A binder for a largely helical surface has to solve a mixed chemical problem. Leucine, valine and methionine offer nonpolar patches to cover, but charged and polar side chains lie among them and are costly to bury without a partner. The target here, a bacterial DUF721 domain-containing protein, presented such a surface to a nanobody. Nothing was measured: every structure and every statement about binding is a computed prediction.

Target sequence: MKRNDAEQIGKLIQQYLRQESLESPLNEQRLLDAWPQVLGPAASYTSNLYIRNQTLYVHLTSAALRQELMMGRELLVRTLNQRVGATVITNIIFR

Starting nanobody: DVQLVESGGGLVQPGGSLRLSCAASESISGWVFMAWYRQGPGEQRELVAVINLVGETNYADSVKGRFTISRDNAKNMVYLLMSNLRPEDTAVYYCNRFGAGPWGQGTQVTVSS

Computed backbone of the complex, before any changes:
């Protein structure tokens, strides 16, 4: 097996892991990484950010921002999933 | 620091229309969300409309069906078309990315007979 074949096998293993539901934790991390890109400067108010049961939990240090983002929650879900290219979350809970 | 300049406000009668403009000092083509806010006398600033990069929008219930947010990334402009204006729409209107400061001076909209 040539050296290029071993590299191609390595890429195929990565694709397999993505498709065999091991990709869920990778997509969750991609969604968490997308949060500051989507929020821009307002992301600095985020004190904790994690996913559980297809729900993004967002802890904010600003009550005003929390109320604003609650109004845009549905659009945030769609925008975050779109940037990952997968349906990672179905809801956001603001704390 | 980004500067946002709102314009297009004024005095209108109930049922009237206005188009607000927001000029950004930087390219907004990488800004995923843009929004319009308003603050009435003695009130907290509230979000009234939001738009993402692909043009999907959401509106406060109080303005849904009457206001339309749009963006022109090539011109670094965000707009708010306000129709069928009511006295309760009287406020200073601001544009920004989701709640981030600093805020511009805003543009006053006054709806009165």
């Amino acid at each position: 097996m040539k050296r290029n074949d071993a590299e191609q096998i390595g890429k195929l293993i990565q694709q397999y892991l993505r498709q065999e539901s091991l990709e869920s934790p990778l997509n969750e991390q991609r969604l968490l990484d997308a949060w500051p890109q989507v929020l821009g400067p307002a992301a600095s108010y985020t004190s904790n950010l994690y996913i559980r049961n297809q729900t993004l939990y967002v802890h904010l240090t600003s009550a005003a921002l929390r109320q604003e983002l609650m109004m845009g929650r549905e659009l945030l879900v769609r925008t975050l999933n779109q940037r990952v290219g997968a349906t990672v979350i179905t809801n956001i809970i603001f704390r | 620091d980004v500067q946002l300049v709102e314009s297009g406000g004024g005095l209108v009668q109930p049922g009237g229309s206005l188009r607000l403009s927001c000029a950004a000092s930087e390219s907004i083509s990488g800004w995923v969300f843009m929004a319009w806010y308003r603050q009435g006398p003695g009130e907290q600033r509230e979000l009234v409309a939001v738009i993402n990069l692909v043009g999907e929008t959401n509106y406060a219930d109080s303005v849904k069906g009457r206001f339309t947010i749009s963006r022109d990334n090539a011109k670094n402009m965000v707009y708010l078309l306000m129709s069928n204006l009511r006295p309760e729409d009287t406020a200073v209107y601001y544009c920004n990315r989701f709640g981030a400061g600093p805020w511009g001076q805003g543009t006053q909209v006054t709806v009165s007979s």

Numbering runs sequentially along each chain, not by an antibody scheme. In the starting model, the nanobody's Phe33 lay against the target's Val38, Leu75, Leu76 and Thr79, while its framework residues Tyr37 and Leu47 met target Glu68 and Met71. Each trial made one mutation in the reference, the best nanobody so far.

The first trial changed valine 54 to isoleucine in CDR2, and the modelled interface deteriorated. Both side chains only grazed the target's Gln82, so the contacts did not explain the loss. Valine stayed.

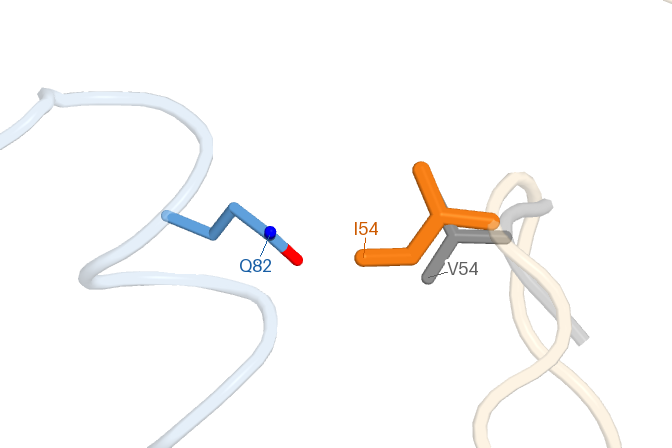
Valine 54 to isoleucine beside Gln82, with the old side chain gray, the new one orange and target residues blue. Dashes in these pictures mark polar contacts in a single prediction; the text goes by what most predictions agree on, which may be fewer bonds.

In CDR1, valine 32 to glutamate brought a large predicted gain. Valine had rested against target Val38. Glutamate kept that contact, reached Thr79 and formed a salt bridge with Arg83. It probably suited the spot because its methylene groups could cover nonpolar surface while its carboxylate met a positive charge. This design became the reference.

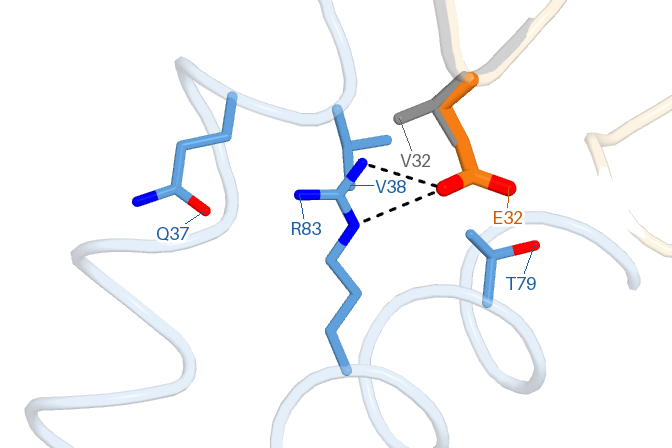
Valine 32 to glutamate, with target Gln37, Val38, Thr79 and Arg83.

Asparagine 52 to aspartate, in CDR2, was predicted to impair binding severely. Asparagine had hydrogen-bonded to target Thr79, which aspartate hardly reached. The two are nearly the same shape, but aspartate lacks the amide's hydrogen-bond donor and carries a charge, and either difference could have mattered.

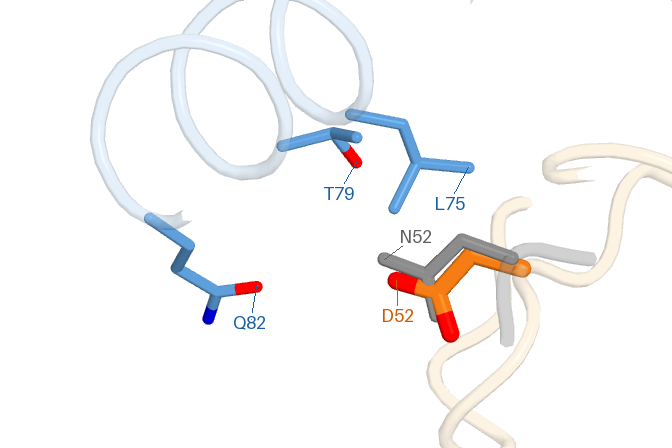
Asparagine 52 to aspartate, with target Leu75, Thr79 and Gln82.

Tyrosine 59 to lysine left predicted binding essentially unchanged. Either residue merely brushed target Met71, so this CDR2 position appeared to contribute little. The reference kept tyrosine.

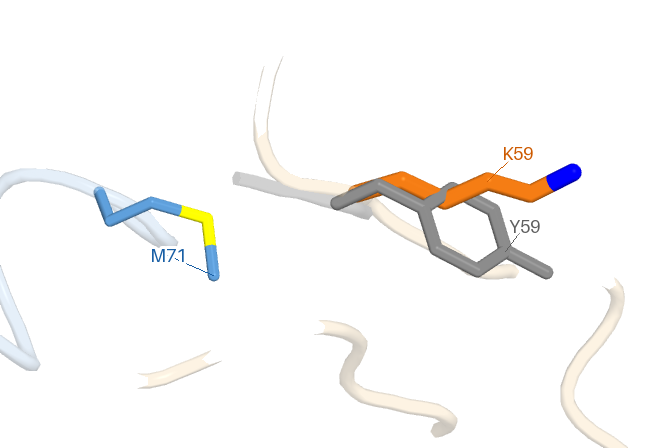
Tyrosine 59 to lysine beside target Met71.

With asparagine 52 to valine, the modelled interface deteriorated sharply. Valine could not form the hydrogen bond to target Thr79, and the nanobody's Glu56 also lost one to target Gln82. Since a neutral replacement fared badly too, the missing amide was a likelier common cause than charge.

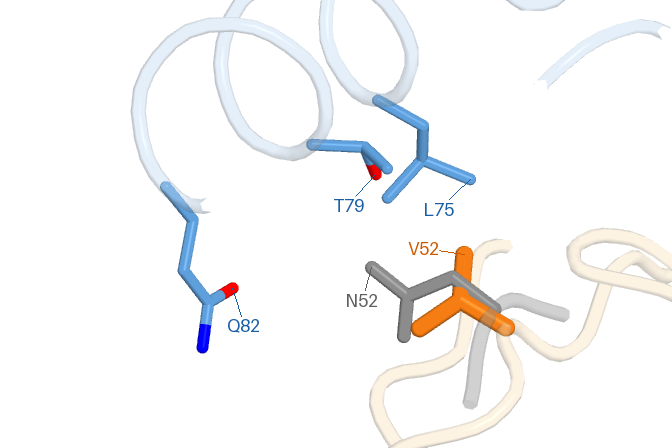
Asparagine 52 to valine, with target Leu75, Thr79 and Gln82.

Asparagine 52 to tyrosine produced a large predicted loss. The variant could not be placed reliably on the target, so no new contacts could be read. A bulky ring may not have fitted where the small amide had met Thr79. Asparagine remained.

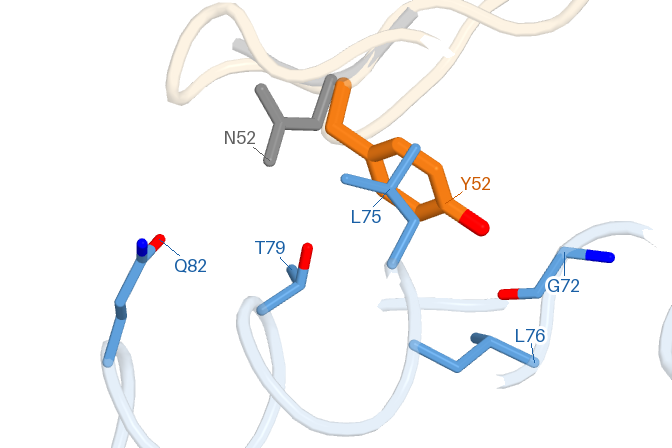
Asparagine 52 to tyrosine, laid onto the earlier design's pose, with target Gly72, Leu75, Leu76, Thr79 and Gln82.

In CDR3, glycine 99 to aspartate was predicted to improve binding. The backbone hydrogen bond to target Glu68 survived, and the new side chain settled against Leu65. It also brought a negative charge close to Glu68, which is normally unfavorable. The added contact, or a loop less flexible without glycine, may have outweighed that repulsion. The mutation joined Glu32 in the reference.

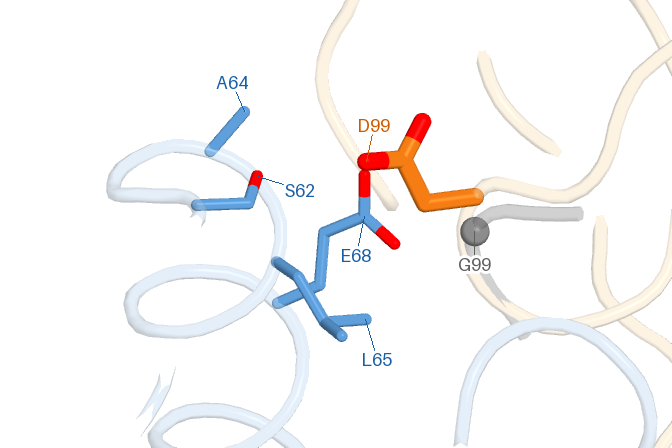
Glycine 99 to aspartate, with target Ser62, Ala64, Leu65 and Glu68.

Glutamate 56 to histidine, in CDR2, led to a predicted loss. Glutamate had formed a salt bridge with target Arg78 and a hydrogen bond with Gln82. Histidine lay against Arg78 but made neither bond, suggesting that contact alone could not replace the carboxylate.

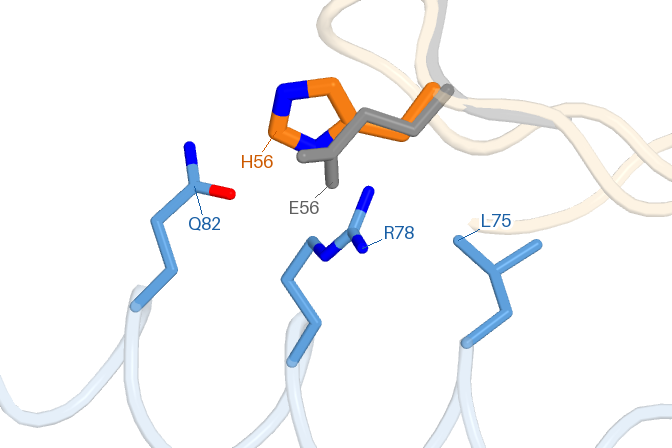
Glutamate 56 to histidine, with target Leu75, Arg78 and Gln82.

When the mutation was glutamate 56 to threonine, the predicted loss was large. Threonine leaned on target Leu75 and kept a hydrogen bond to Gln82, and the nanobody's Asn52 gained one to Gln82 as well. However, the salt bridge disappeared, and the nanobody's Leu47, Phe98 and Ala100 lost their packing against target Glu68, Leu39 and Pro41, respectively. Both replacements had given up the charge pairing with Arg78, which probably explained their shared direction. Glutamate was retained.

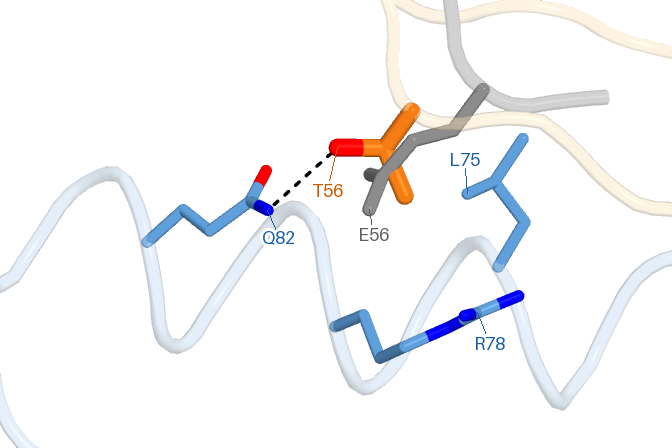
Glutamate 56 to threonine, with target Leu75, Arg78 and Gln82.

Aspartate 99 to histidine made no appreciable difference to predicted binding. Histidine removed the clash of like charges, hydrogen-bonded to target Glu68 and spread over Tyr45, Ala64 and Leu65. These attractive contacts brought no advantage, so aspartate stayed. The tie suggested that the earlier gain came from replacing glycine and did not require a negative charge.

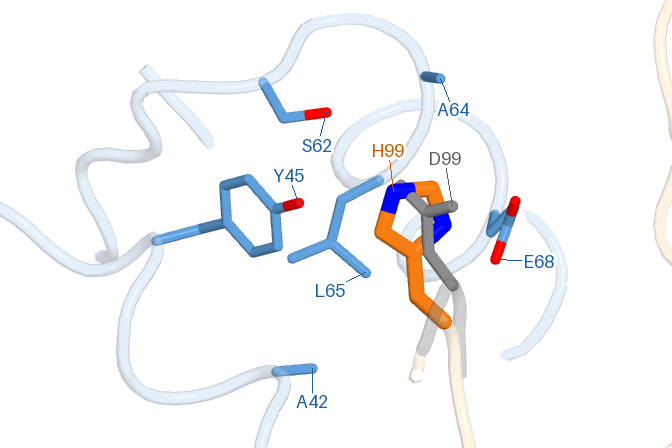
Aspartate 99 to histidine, with target Ala42, Tyr45, Ser62, Ala64, Leu65 and Glu68.

After threonine 57 to tyrosine, in CDR2, the modelled interface held steady. Threonine had skimmed target Leu75, and the larger ring did no more than skim Leu75 and Arg78. The mutation was not kept.

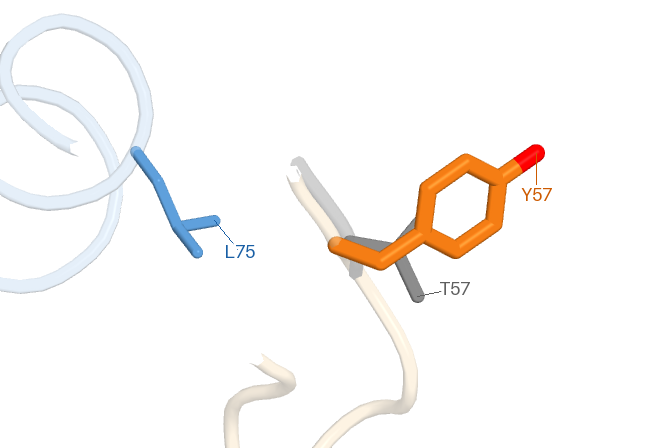
Threonine 57 to tyrosine beside target Leu75.

Arginine 97 to isoleucine, in CDR3, was predicted to impair binding. Both residues lay against target Pro41, and the nanobody's Ala100 even gained contact with target Ala42. The contacts offered no clear reason for the result, and arginine remained.

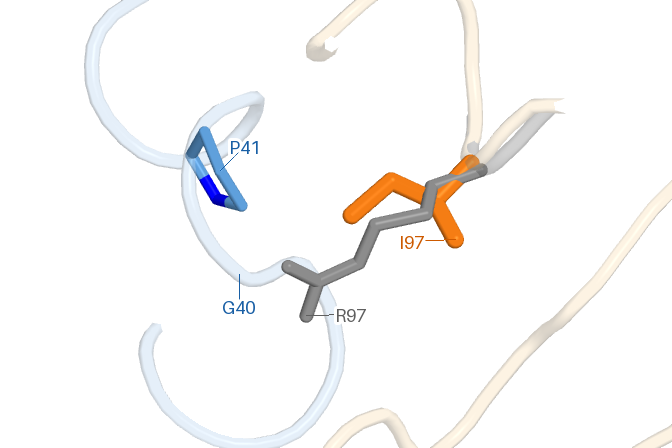
Arginine 97 to isoleucine, with target Gly40 and Pro41.

Threonine 57 to alanine had a neutral predicted effect. Alanine, like threonine, made only glancing contact with target Leu75. With larger and smaller side chains both tolerated, the position seemed peripheral, and it was left as threonine.

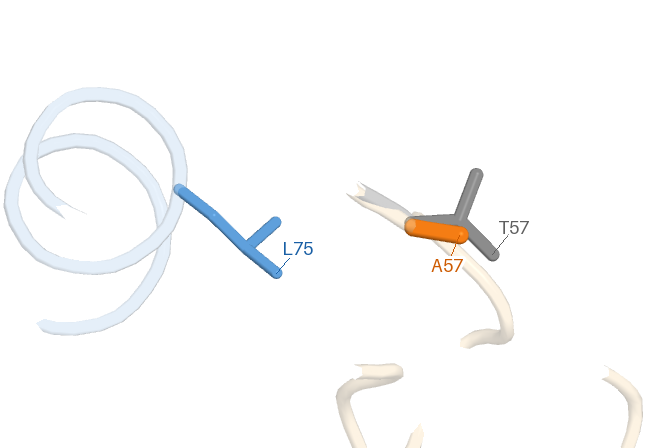
Threonine 57 to alanine beside target Leu75.

With phenylalanine 98 to leucine, in CDR3, the modelled interface improved. The ring had pressed against target Leu39 and Leu69, whereas leucine only lightly touched those residues and Ala42. Looser contact did not itself explain a gain, although a smaller nonpolar side chain may have been easier to accommodate between the helices. Leu98 entered the reference alongside Glu32 and Asp99.

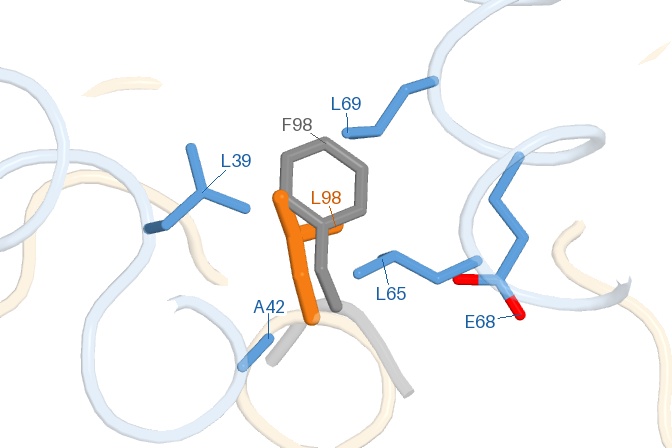
Phenylalanine 98 to leucine, with target Leu39, Ala42, Leu65, Glu68 and Leu69.

Leucine 98 to isoleucine gave neither a clear predicted gain nor a loss. Isoleucine brushed the same target residues, along with Leu65 and Glu68. The tie between isomers suggested that size and nonpolar character mattered more than branching. Leucine stayed.

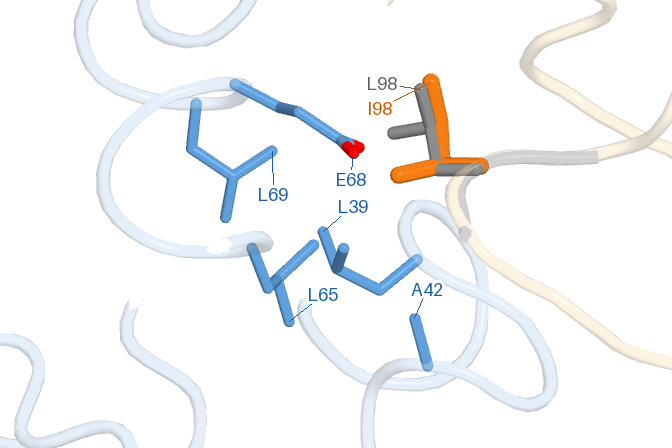
Leucine 98 to isoleucine, with target Leu39, Ala42, Leu65, Glu68 and Leu69.

Glutamate 32 to glutamine was predicted to impair binding greatly, and no dependable bound arrangement emerged. Glutamine has about the same reach as glutamate but no charge with which to form the salt bridge to target Arg83. Together with the poorer showing of valine, this pointed to the charge as the main asset of Glu32, which was kept.

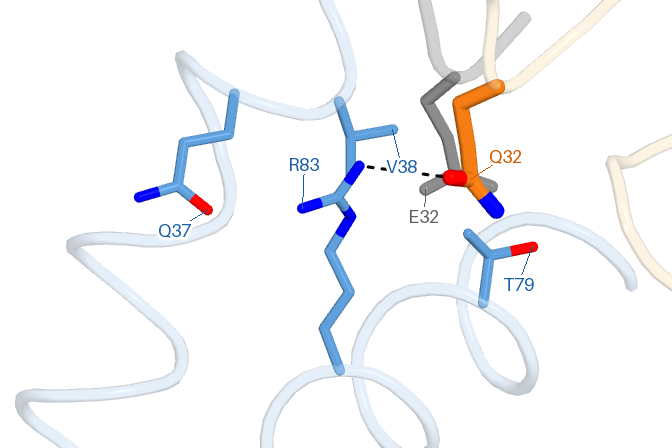
Glutamate 32 to glutamine, with target Gln37, Val38, Thr79 and Arg83.

The best design overall combined valine 32 to glutamate, glycine 99 to aspartate and phenylalanine 98 to leucine. It had a confidently modelled interface and a large predicted gain over the start.

Final nanobody: DVQLVESGGGLVQPGGSLRLSCAASESISGWEFMAWYRQGPGEQRELVAVINLVGETNYADSVKGRFTISRDNAKNMVYLLMSNLRPEDTAVYYCNRLDAGPWGQGTQVTVSS

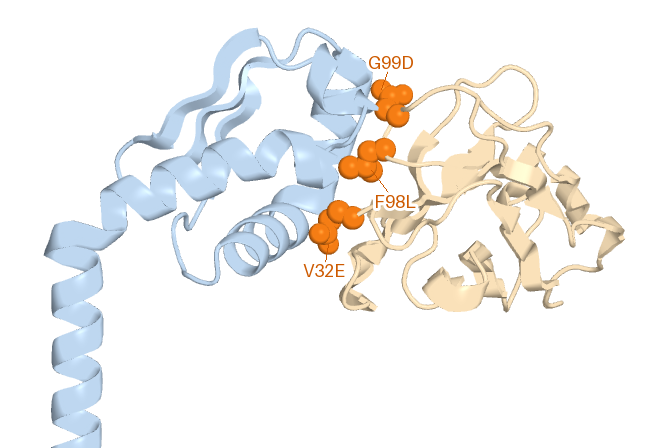
The whole final complex, with the target pale blue, the nanobody pale orange and side chains differing from the start as orange spheres.

For this target, the predictions favored polar partners along one helix: nanobody Glu32 for target Arg83, Glu56 for Arg78 and Gln82, and the small amide of Asn52 for Thr79. In CDR3 they favored arginine over isoleucine at 97, a medium aliphatic side chain over phenylalanine at 98, and aspartate or histidine over glycine at 99, beside target Glu68.

The rest of the modelled interface relied on nanobody residues that were never varied. Phe33 covered the nonpolar patch around target Val38, Leu75 and Leu76, while Tyr37 hydrogen-bonded to Glu68 and Asn58 to the backbone of Met71. Leu47 lay against target Glu68 and Met71, and Ala100 against Pro41.

The nanobody's positions 57 and 59 tolerated the changes tried without benefit, while valine was preferred to isoleucine at 54. Above all, the predictions argued against removing the negative charge at 32 or 56, or giving up the amide at 52.